The target is a response regulatory domain-containing protein from Nonlabens.

Target sequence: MQRKNIVYIEDRLEDIQLFKRIIKKEFSDSNFISFDDSEKVRHLIENNEFEKIRPDLIFIDLKMPKISGLELLGDLNKQEFRRIPKIMFSSSTINSDIEHAYNLGANSYVEKPKSFQSLKYTVVSAVKYWVEINLS

Starting binder sequence: DFEEFIELARKAVAAAAKEAAKDYDDDDDEEKKEERKNFEKLIRVIGKIDDSDIIVLNALARKLGPDSPRFVRYLRFLLEDLSQ

Structure prediction before any mutation:
């Protein structure tokens, strides 16, 4: 079985670590790849280096310093990434943020849960659907 | 500093585990048995905190302080995961 590349773009190290704990335990056959600097991600996209990661699923936090998750989502609205599922993973439930994300090509918008058990359920459900069920 | 606290807690866990291997007699009341159970559960959780978790805890404590909402949330989530 070919290993899947699950990408998480998030500036908070604690959120990256929690996500990593879930992926390593529940999807040990998958690679977890994280970025804590949105400006670096933009640079990689502009230089055609981000596609070399070969992402199968991308989670993007909405609020990050420097370059926002919405801006990165727009950057990923390219032919190379068109079929790759892009999930906004955010504390914001503001309708305009949600609408903007879908207009920029988000496949899903998920609120960050307030407990670890809910976080685990949310991440496991999203990865199972987008990686194991959905056809890209 | 927080890293030193965790290391001291891990050393205390090891020492307490050695003492807990000694049998209590059957005459122990329920309060003492419950206190031992709670202590053993805490020891197990502390002993499972690894280097990557300590690095994140230290970074949050230094950057934001150990009373910050982000530090408290991460510690709570971490302990919730480790207690399952």
């Amino acid at each position: 079985m070919q290993r899947k590349n699950i990408v998480y773009i998030e500036d908070r190290l604690e959120d990256i670590q929690l996500f990593k704990r879930i992926i390593k335990k529940e999807f040990s056959d998958s690679n977890f790849i994280s970025f804590d600097d949105s400006e670096k991600v933009r640079h990689l996209i502009e230089n055609n280096e981000f596609e070399k990661i070969r992402p199968d699923l991308i989670f993007i936090d909405l609020k990050m310093p420097k370059i926002s998750g919405l801006e990165l989502l727009g950057d990923l609205n390219k032919q190379e990434f068109r079929r790759i599922p892009k999930i906004m993973f955010s504390s914001s439930t503001i309708n305009s943020d949600i609408e903007h994300a879908y207009n920029l090509g988000a496949n899903s918008y998920v609120e960050k849960p307030k407990s670890f058990q809910s976080l685990k359920y949310t991440v496991v459900s999203a990865v199972k659907y987008w990686v194991e069920i959905n056809l890209s | 500093d927080f890293e030193e606290f965790i290391e001291l807690a891990r050393k205390a866990v090891a020492a307490a585990a050695k003492e807990a291997a000694k049998d209590y007699d059957d005459d122990d009341d329920e309060e003492k048995k419950e206190e031992r159970k709670n202590f053993e559960k805490l020891i197990r959780v502390i002993g499972k905190i690894d280097d990557s978790d300590i690095i994140v805890l230290n970074a949050l404590a230094r950057k934001l302080g150990p009373d910050s909402p982000r530090f408290v949330r991460y510690l709570r989530f971490l302990l919730e995961d480790l207690s399952q």

All structures and outcomes here are computational predictions about the binding interface, not measurements.

## Round 1

How does the starting binder fare with alanine in place of Val56, leucine in place of Arg70 and leucine in place of Phe77?

Result: A predicted loss, so the starting design remains the current lead. Leu70 cannot keep arginine's salt bridge to target Glu14, and Ala56 no longer reaches that residue. Leu77, smaller than phenylalanine, loses target Lys114 and Leu119. Any of these may contribute.

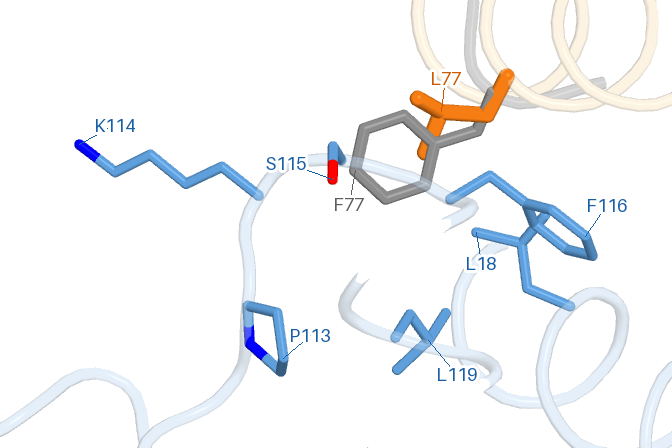
Leucine (orange) in place of Phe77 (gray), with target Leu18, Phe116 and Leu119 (blue). Only one of the repeated predictions is pictured each time, with dashes for its possible hydrogen bonds; the text counts only contacts that most of the models share.

## Round 2

What follows from isoleucine in place of binder Ser52, glutamate in place of Arg76 and leucine in place of Phe77?

Result: Computed binding goes down sharply. No reliable bound arrangement emerges, so the new contacts are unknown. Isoleucine's side chain cannot supply serine's hydrogen bond to target Gln17, and the aromatic ring at 77 is gone again.

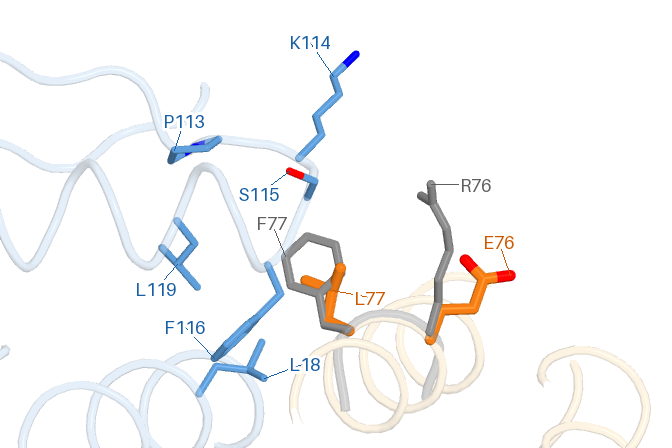
Leucine in place of Phe77 and glutamate in place of Arg76, with target Leu18, Lys114 and Phe116.

## Round 3

What if the binder has serine in place of Arg73 and valine in place of Asp81?

Result: The calculation strongly disfavors the pair and cannot place the binder with confidence. In the current lead, Arg73 forms a salt bridge with target Asp15, and Asp81 with target Arg21. Removing both charges plausibly costs important anchors.

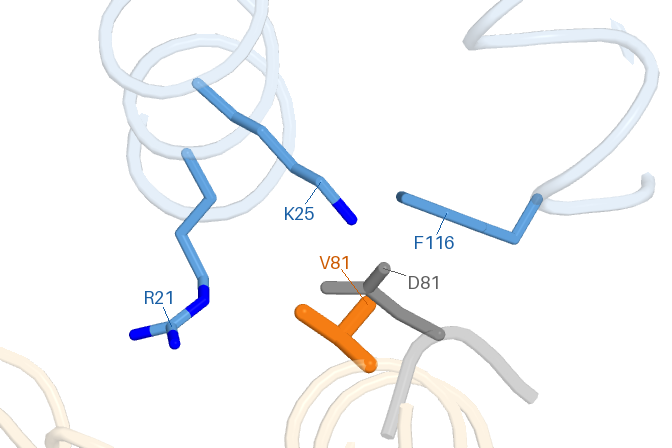
Valine in place of Asp81, with target Arg21, Lys25 and Phe116.

## Round 4

How do serine in place of binder Val56, glycine in place of Asp67 and phenylalanine in place of Tyr74 fare?

Result: Computed binding is about level, and none is kept. Phe74 lies against target Glu14, Gln17 and Leu18 as tyrosine does, suggesting the hydroxyl is dispensable. Ser56 hydrogen-bonds to target Gln17, while binder Ser52 and Asp53 stop doing so.

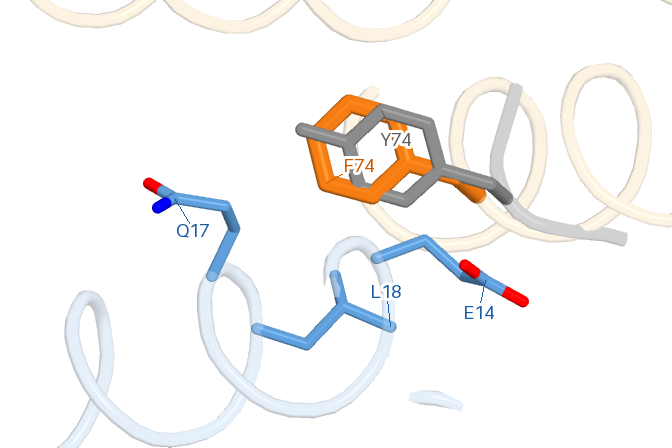
Phenylalanine in place of Tyr74, with target Glu14, Gln17 and Leu18.

## Round 5

What comes of leucine in place of binder Arg73 and alanine in place of Phe77?

Result: The modelled interface deteriorates. The salt bridge to target Asp15 disappears, and little Ala77 reaches only target Leu18 and Phe116. A new salt bridge from binder Asp81 to target Lys25 apparently cannot compensate.

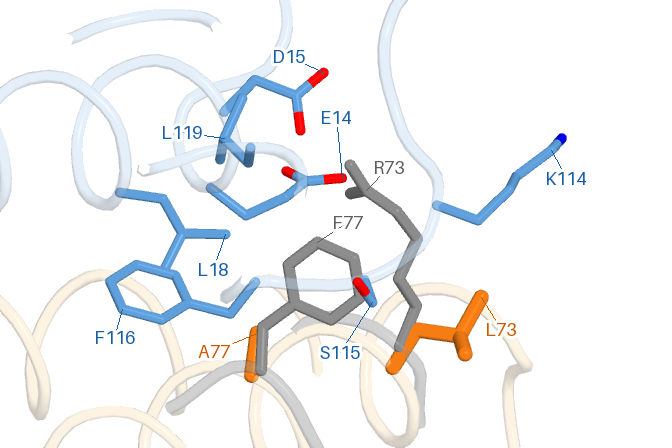
Alanine in place of Phe77 and leucine in place of Arg73, with target Asp15, Leu18 and Phe116.

## Round 6

What about threonine in place of binder Ser52 and valine in place of Phe77?

Result: A large predicted loss, with the binder's position uncertain. Threonine retains a hydroxyl, so suspicion falls on valine, which is short and suits helices poorly, though neither replacement is tested alone.

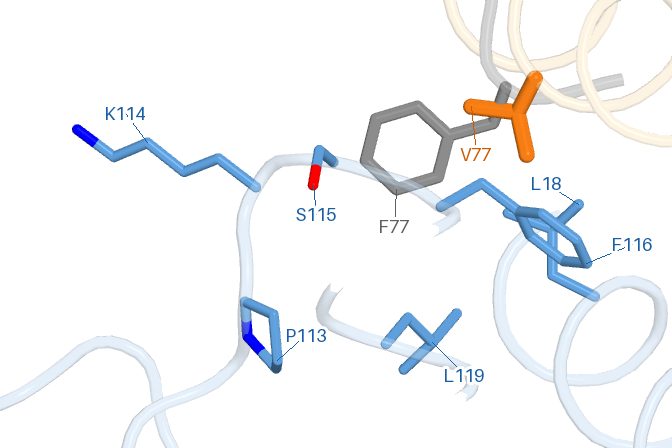
Valine in place of Phe77, with target Leu18, Phe116 and Leu119.

## Round 7

How does the binder respond to asparagine in place of Leu60, methionine in place of Phe77 and leucine in place of Glu80?

Result: The set is computed to be highly unfavorable and yields no dependable complex. Possible costs include Leu60's packing against target Glu14 and Glu80's hydrogen bond to the backbone of target Phe116.

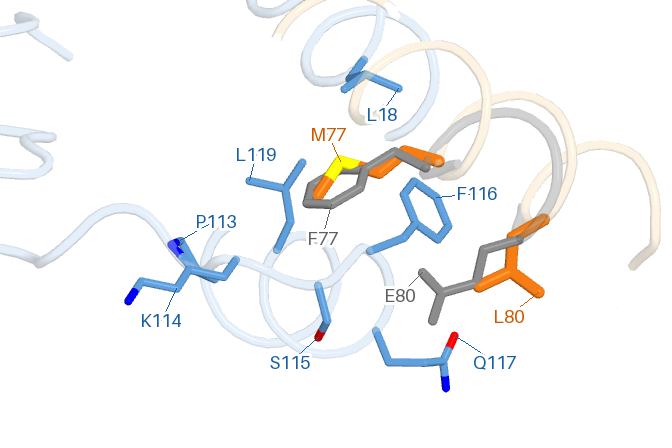
Methionine in place of Phe77 and leucine in place of Glu80, with target Leu18, Phe116 and Gln117.

## Round 8

What happens with valine in place of binder Arg62, tyrosine in place of Arg73 and methionine in place of Phe77?

Result: Little predicted change, and the current lead stands. Flexible, nonpolar Met77 reaches the same target residues as phenylalanine. Tyr73 trades the salt bridge to target Asp15 for a hydrogen bond and rests against target Glu14 and Leu18, perhaps an even exchange.

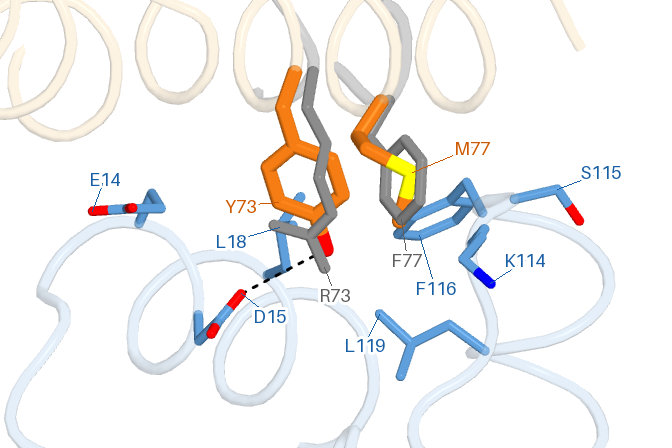
Methionine in place of Phe77 and tyrosine in place of Arg73, with target Asp15, Leu18 and Phe116.

## Round 9

What follows from glutamate in place of binder Ala59 and tyrosine in place of Leu64?

Result: The calculation favors the pair, and this design becomes the current lead. Neither helix 3 position steadily touches the target before or after, and binder Ser52 loses its hydrogen bond to target Gln17. The contacts do not explain the gain.

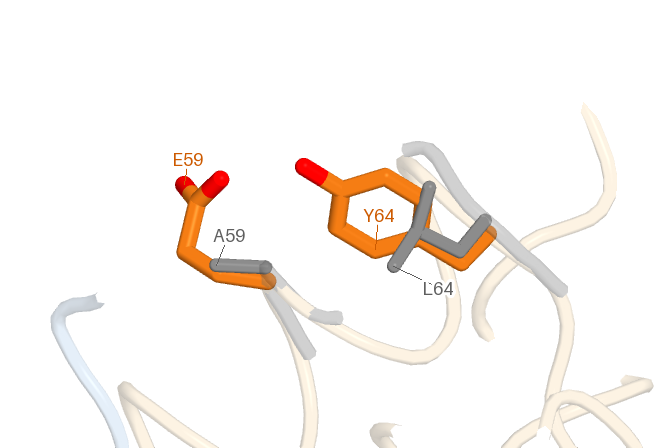
Glutamate in place of Ala59 and tyrosine in place of Leu64, with no target residue near enough to draw.

## Round 10

What if the current lead takes alanine in place of Asp53, glutamate in place of Leu60 and arginine in place of Glu80?

Result: Computed binding falls steeply, leaving no trustworthy placement. Alanine cannot reproduce Asp53's hydrogen bond to target Gln17 or salt bridge to target Arg21. Glu60 may repel target Glu14, and arginine cannot take over glutamate's role of accepting a hydrogen bond from target Phe116.

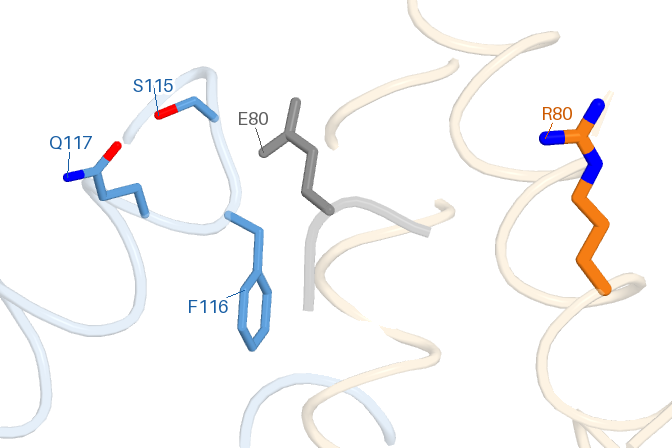
Arginine in place of Glu80, overlaid on the earlier design's pose, with target Ser115, Phe116 and Gln117.

## Round 11

How do serine in place of binder Asp29 and methionine in place of Phe77 fare?

Result: The modelled interface holds roughly steady, and neither is adopted. Met77 loses target Lys114 but keeps the nonpolar Leu18, Phe116 and Leu119, which may matter more. Binder position 29 lies in a loop without lasting target contact.

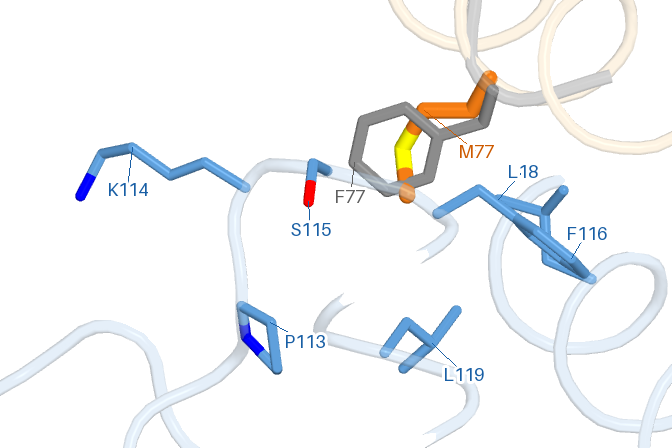
Methionine in place of Phe77, with target Leu18, Lys114 and Phe116.

## Round 12

What comes of tyrosine in place of both Arg73 and Phe77 in the binder?

Result: The pair is computed to be unfavorable. Tyr73 again exchanges the salt bridge to target Asp15 for a hydrogen bond, and Tyr77 hydrogen-bonds to the target backbone at Lys114 and Ser115. Since Tyr73 is tolerated in round 8, burying a hydroxyl at 77 may cost more than its bonds repay.

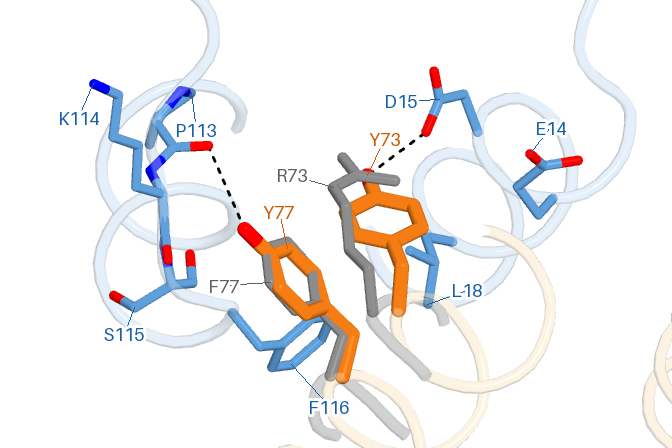
Tyrosine in place of Phe77 and Arg73, with target Asp15, Lys114 and Ser115.

## Round 13

What about isoleucine in place of binder Val13 and methionine in place of Phe77?

Result: Computed binding hardly moves, so the current lead stays. Binder position 13, in helix 1, does not steadily engage the target, and Met77 again covers target Leu18, Ser115, Phe116 and Leu119.

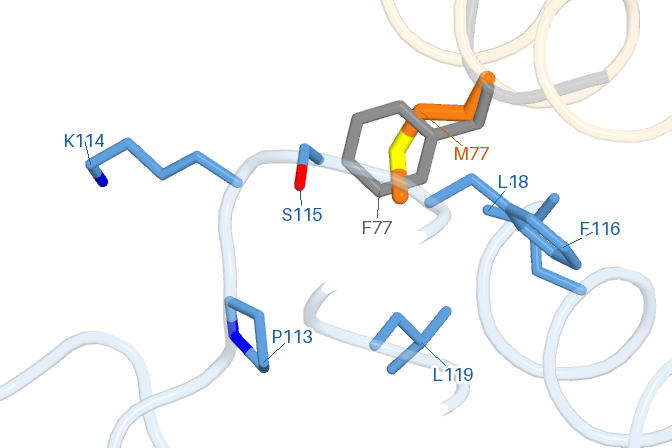
Methionine in place of Phe77, with target Leu18, Phe116 and Leu119.

## Round 14

What happens with asparagine in place of binder Asp23, phenylalanine in place of Asn58 and asparagine in place of Gln84?

Result: A large predicted gain makes this the current lead. Binder positions 23 and 58 have no persistent target contact, and Asn84 only grazes target Gln117, where glutamine also brushes Phe116 and Lys120. Elsewhere, binder Asp50 gains a salt bridge to target Arg21, Ser52 regains its hydrogen bond to target Gln17, and Arg76 bonds to the backbone of target Lys114. The effect may be indirect, and no single replacement can be credited.

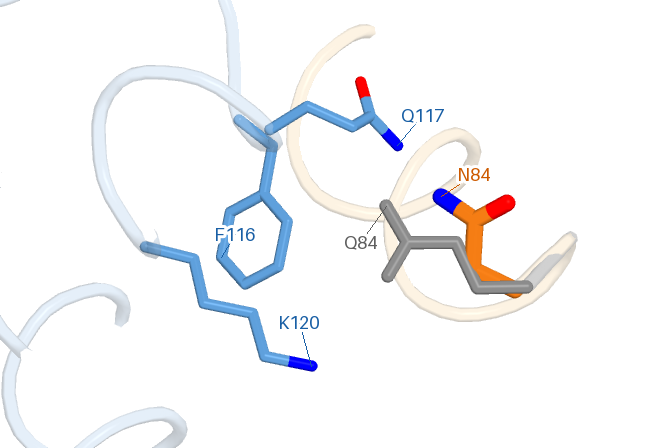
Asparagine in place of Gln84, with target Phe116, Gln117 and Lys120.

## Round 15

How does the current lead respond to lysine in place of Leu60, tryptophan in place of Arg70 and glutamine in place of Asn84?

Result: The modelled interface deteriorates severely, and its geometry becomes uncertain. Tryptophan removes a like charge near target Arg12, but also forfeits the salt bridge to target Glu14. That loss, its bulk or the new charge at 60 could be responsible.

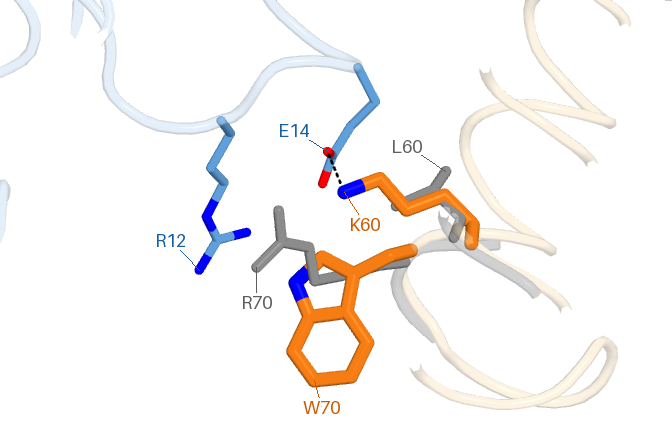
Tryptophan in place of Arg70 and lysine in place of Leu60, with target Arg12 and Glu14.

## Round 16

What follows from tryptophan in place of binder Arg70 and valine in place of Phe77?

Result: The pair is heavily disfavored by the calculation, with no convincing bound structure. Giving up both the salt bridge to target Glu14 and the ring against target Leu18 and Phe116 is a plausible cause.

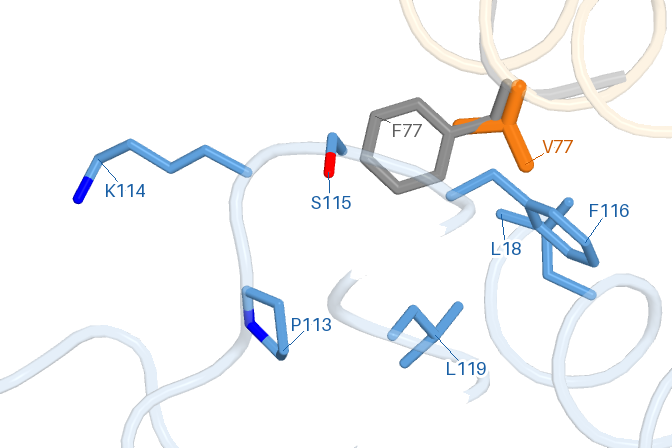
Valine in place of Phe77, overlaid on the earlier design's pose, with target Leu18, Phe116 and Leu119.

## What the target wants

The best design is that of round 14, a large predicted gain over the start. It carries Asn23, Phe58, Glu59, Tyr64 and Asn84.

Final binder sequence: DFEEFIELARKAVAAAAKEAAKNYDDDDDEEKKEERKNFEKLIRVIGKIDDSDIIVLFELARKYGPDSPRFVRYLRFLLEDLSN

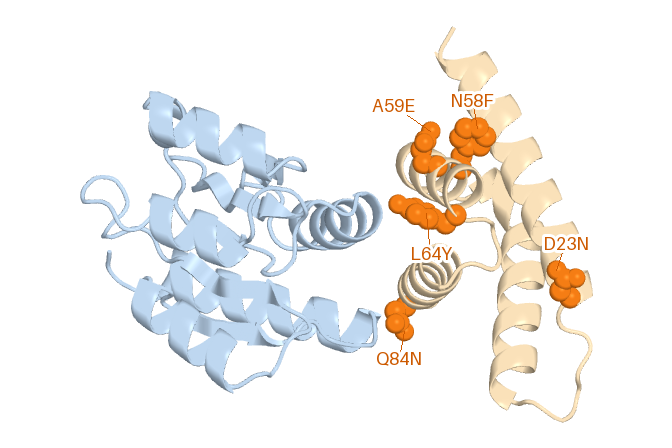
The final complex, with the target pale blue, the binder pale orange and side chains that differ from the start as orange spheres.

The predictions favor preserving the interface on binder helices 3 and 4, since both gains come from positions with little or no target contact. At its center, position 77 suits phenylalanine or methionine against target Leu18, Phe116 and Leu119, and position 74 accepts either tyrosine or phenylalanine.

Around this core, the favored binder matches the target's charges: Arg70 and Arg73 face target Glu14 and Asp15, while Asp50, Asp53 and Asp81 surround target Arg21. Binder Arg76 and Glu80 hydrogen-bond to the target backbone, Ser52 bonds to target Gln17, and Val56 and Leu60 add nonpolar packing.

Because replacements always come in groups, individual blame is tentative. Still, the predictions argue against leucine, valine, alanine or tyrosine at binder position 77, polar or charged residues at 60, replacing Glu80, and removing salt bridges without a compensating contact.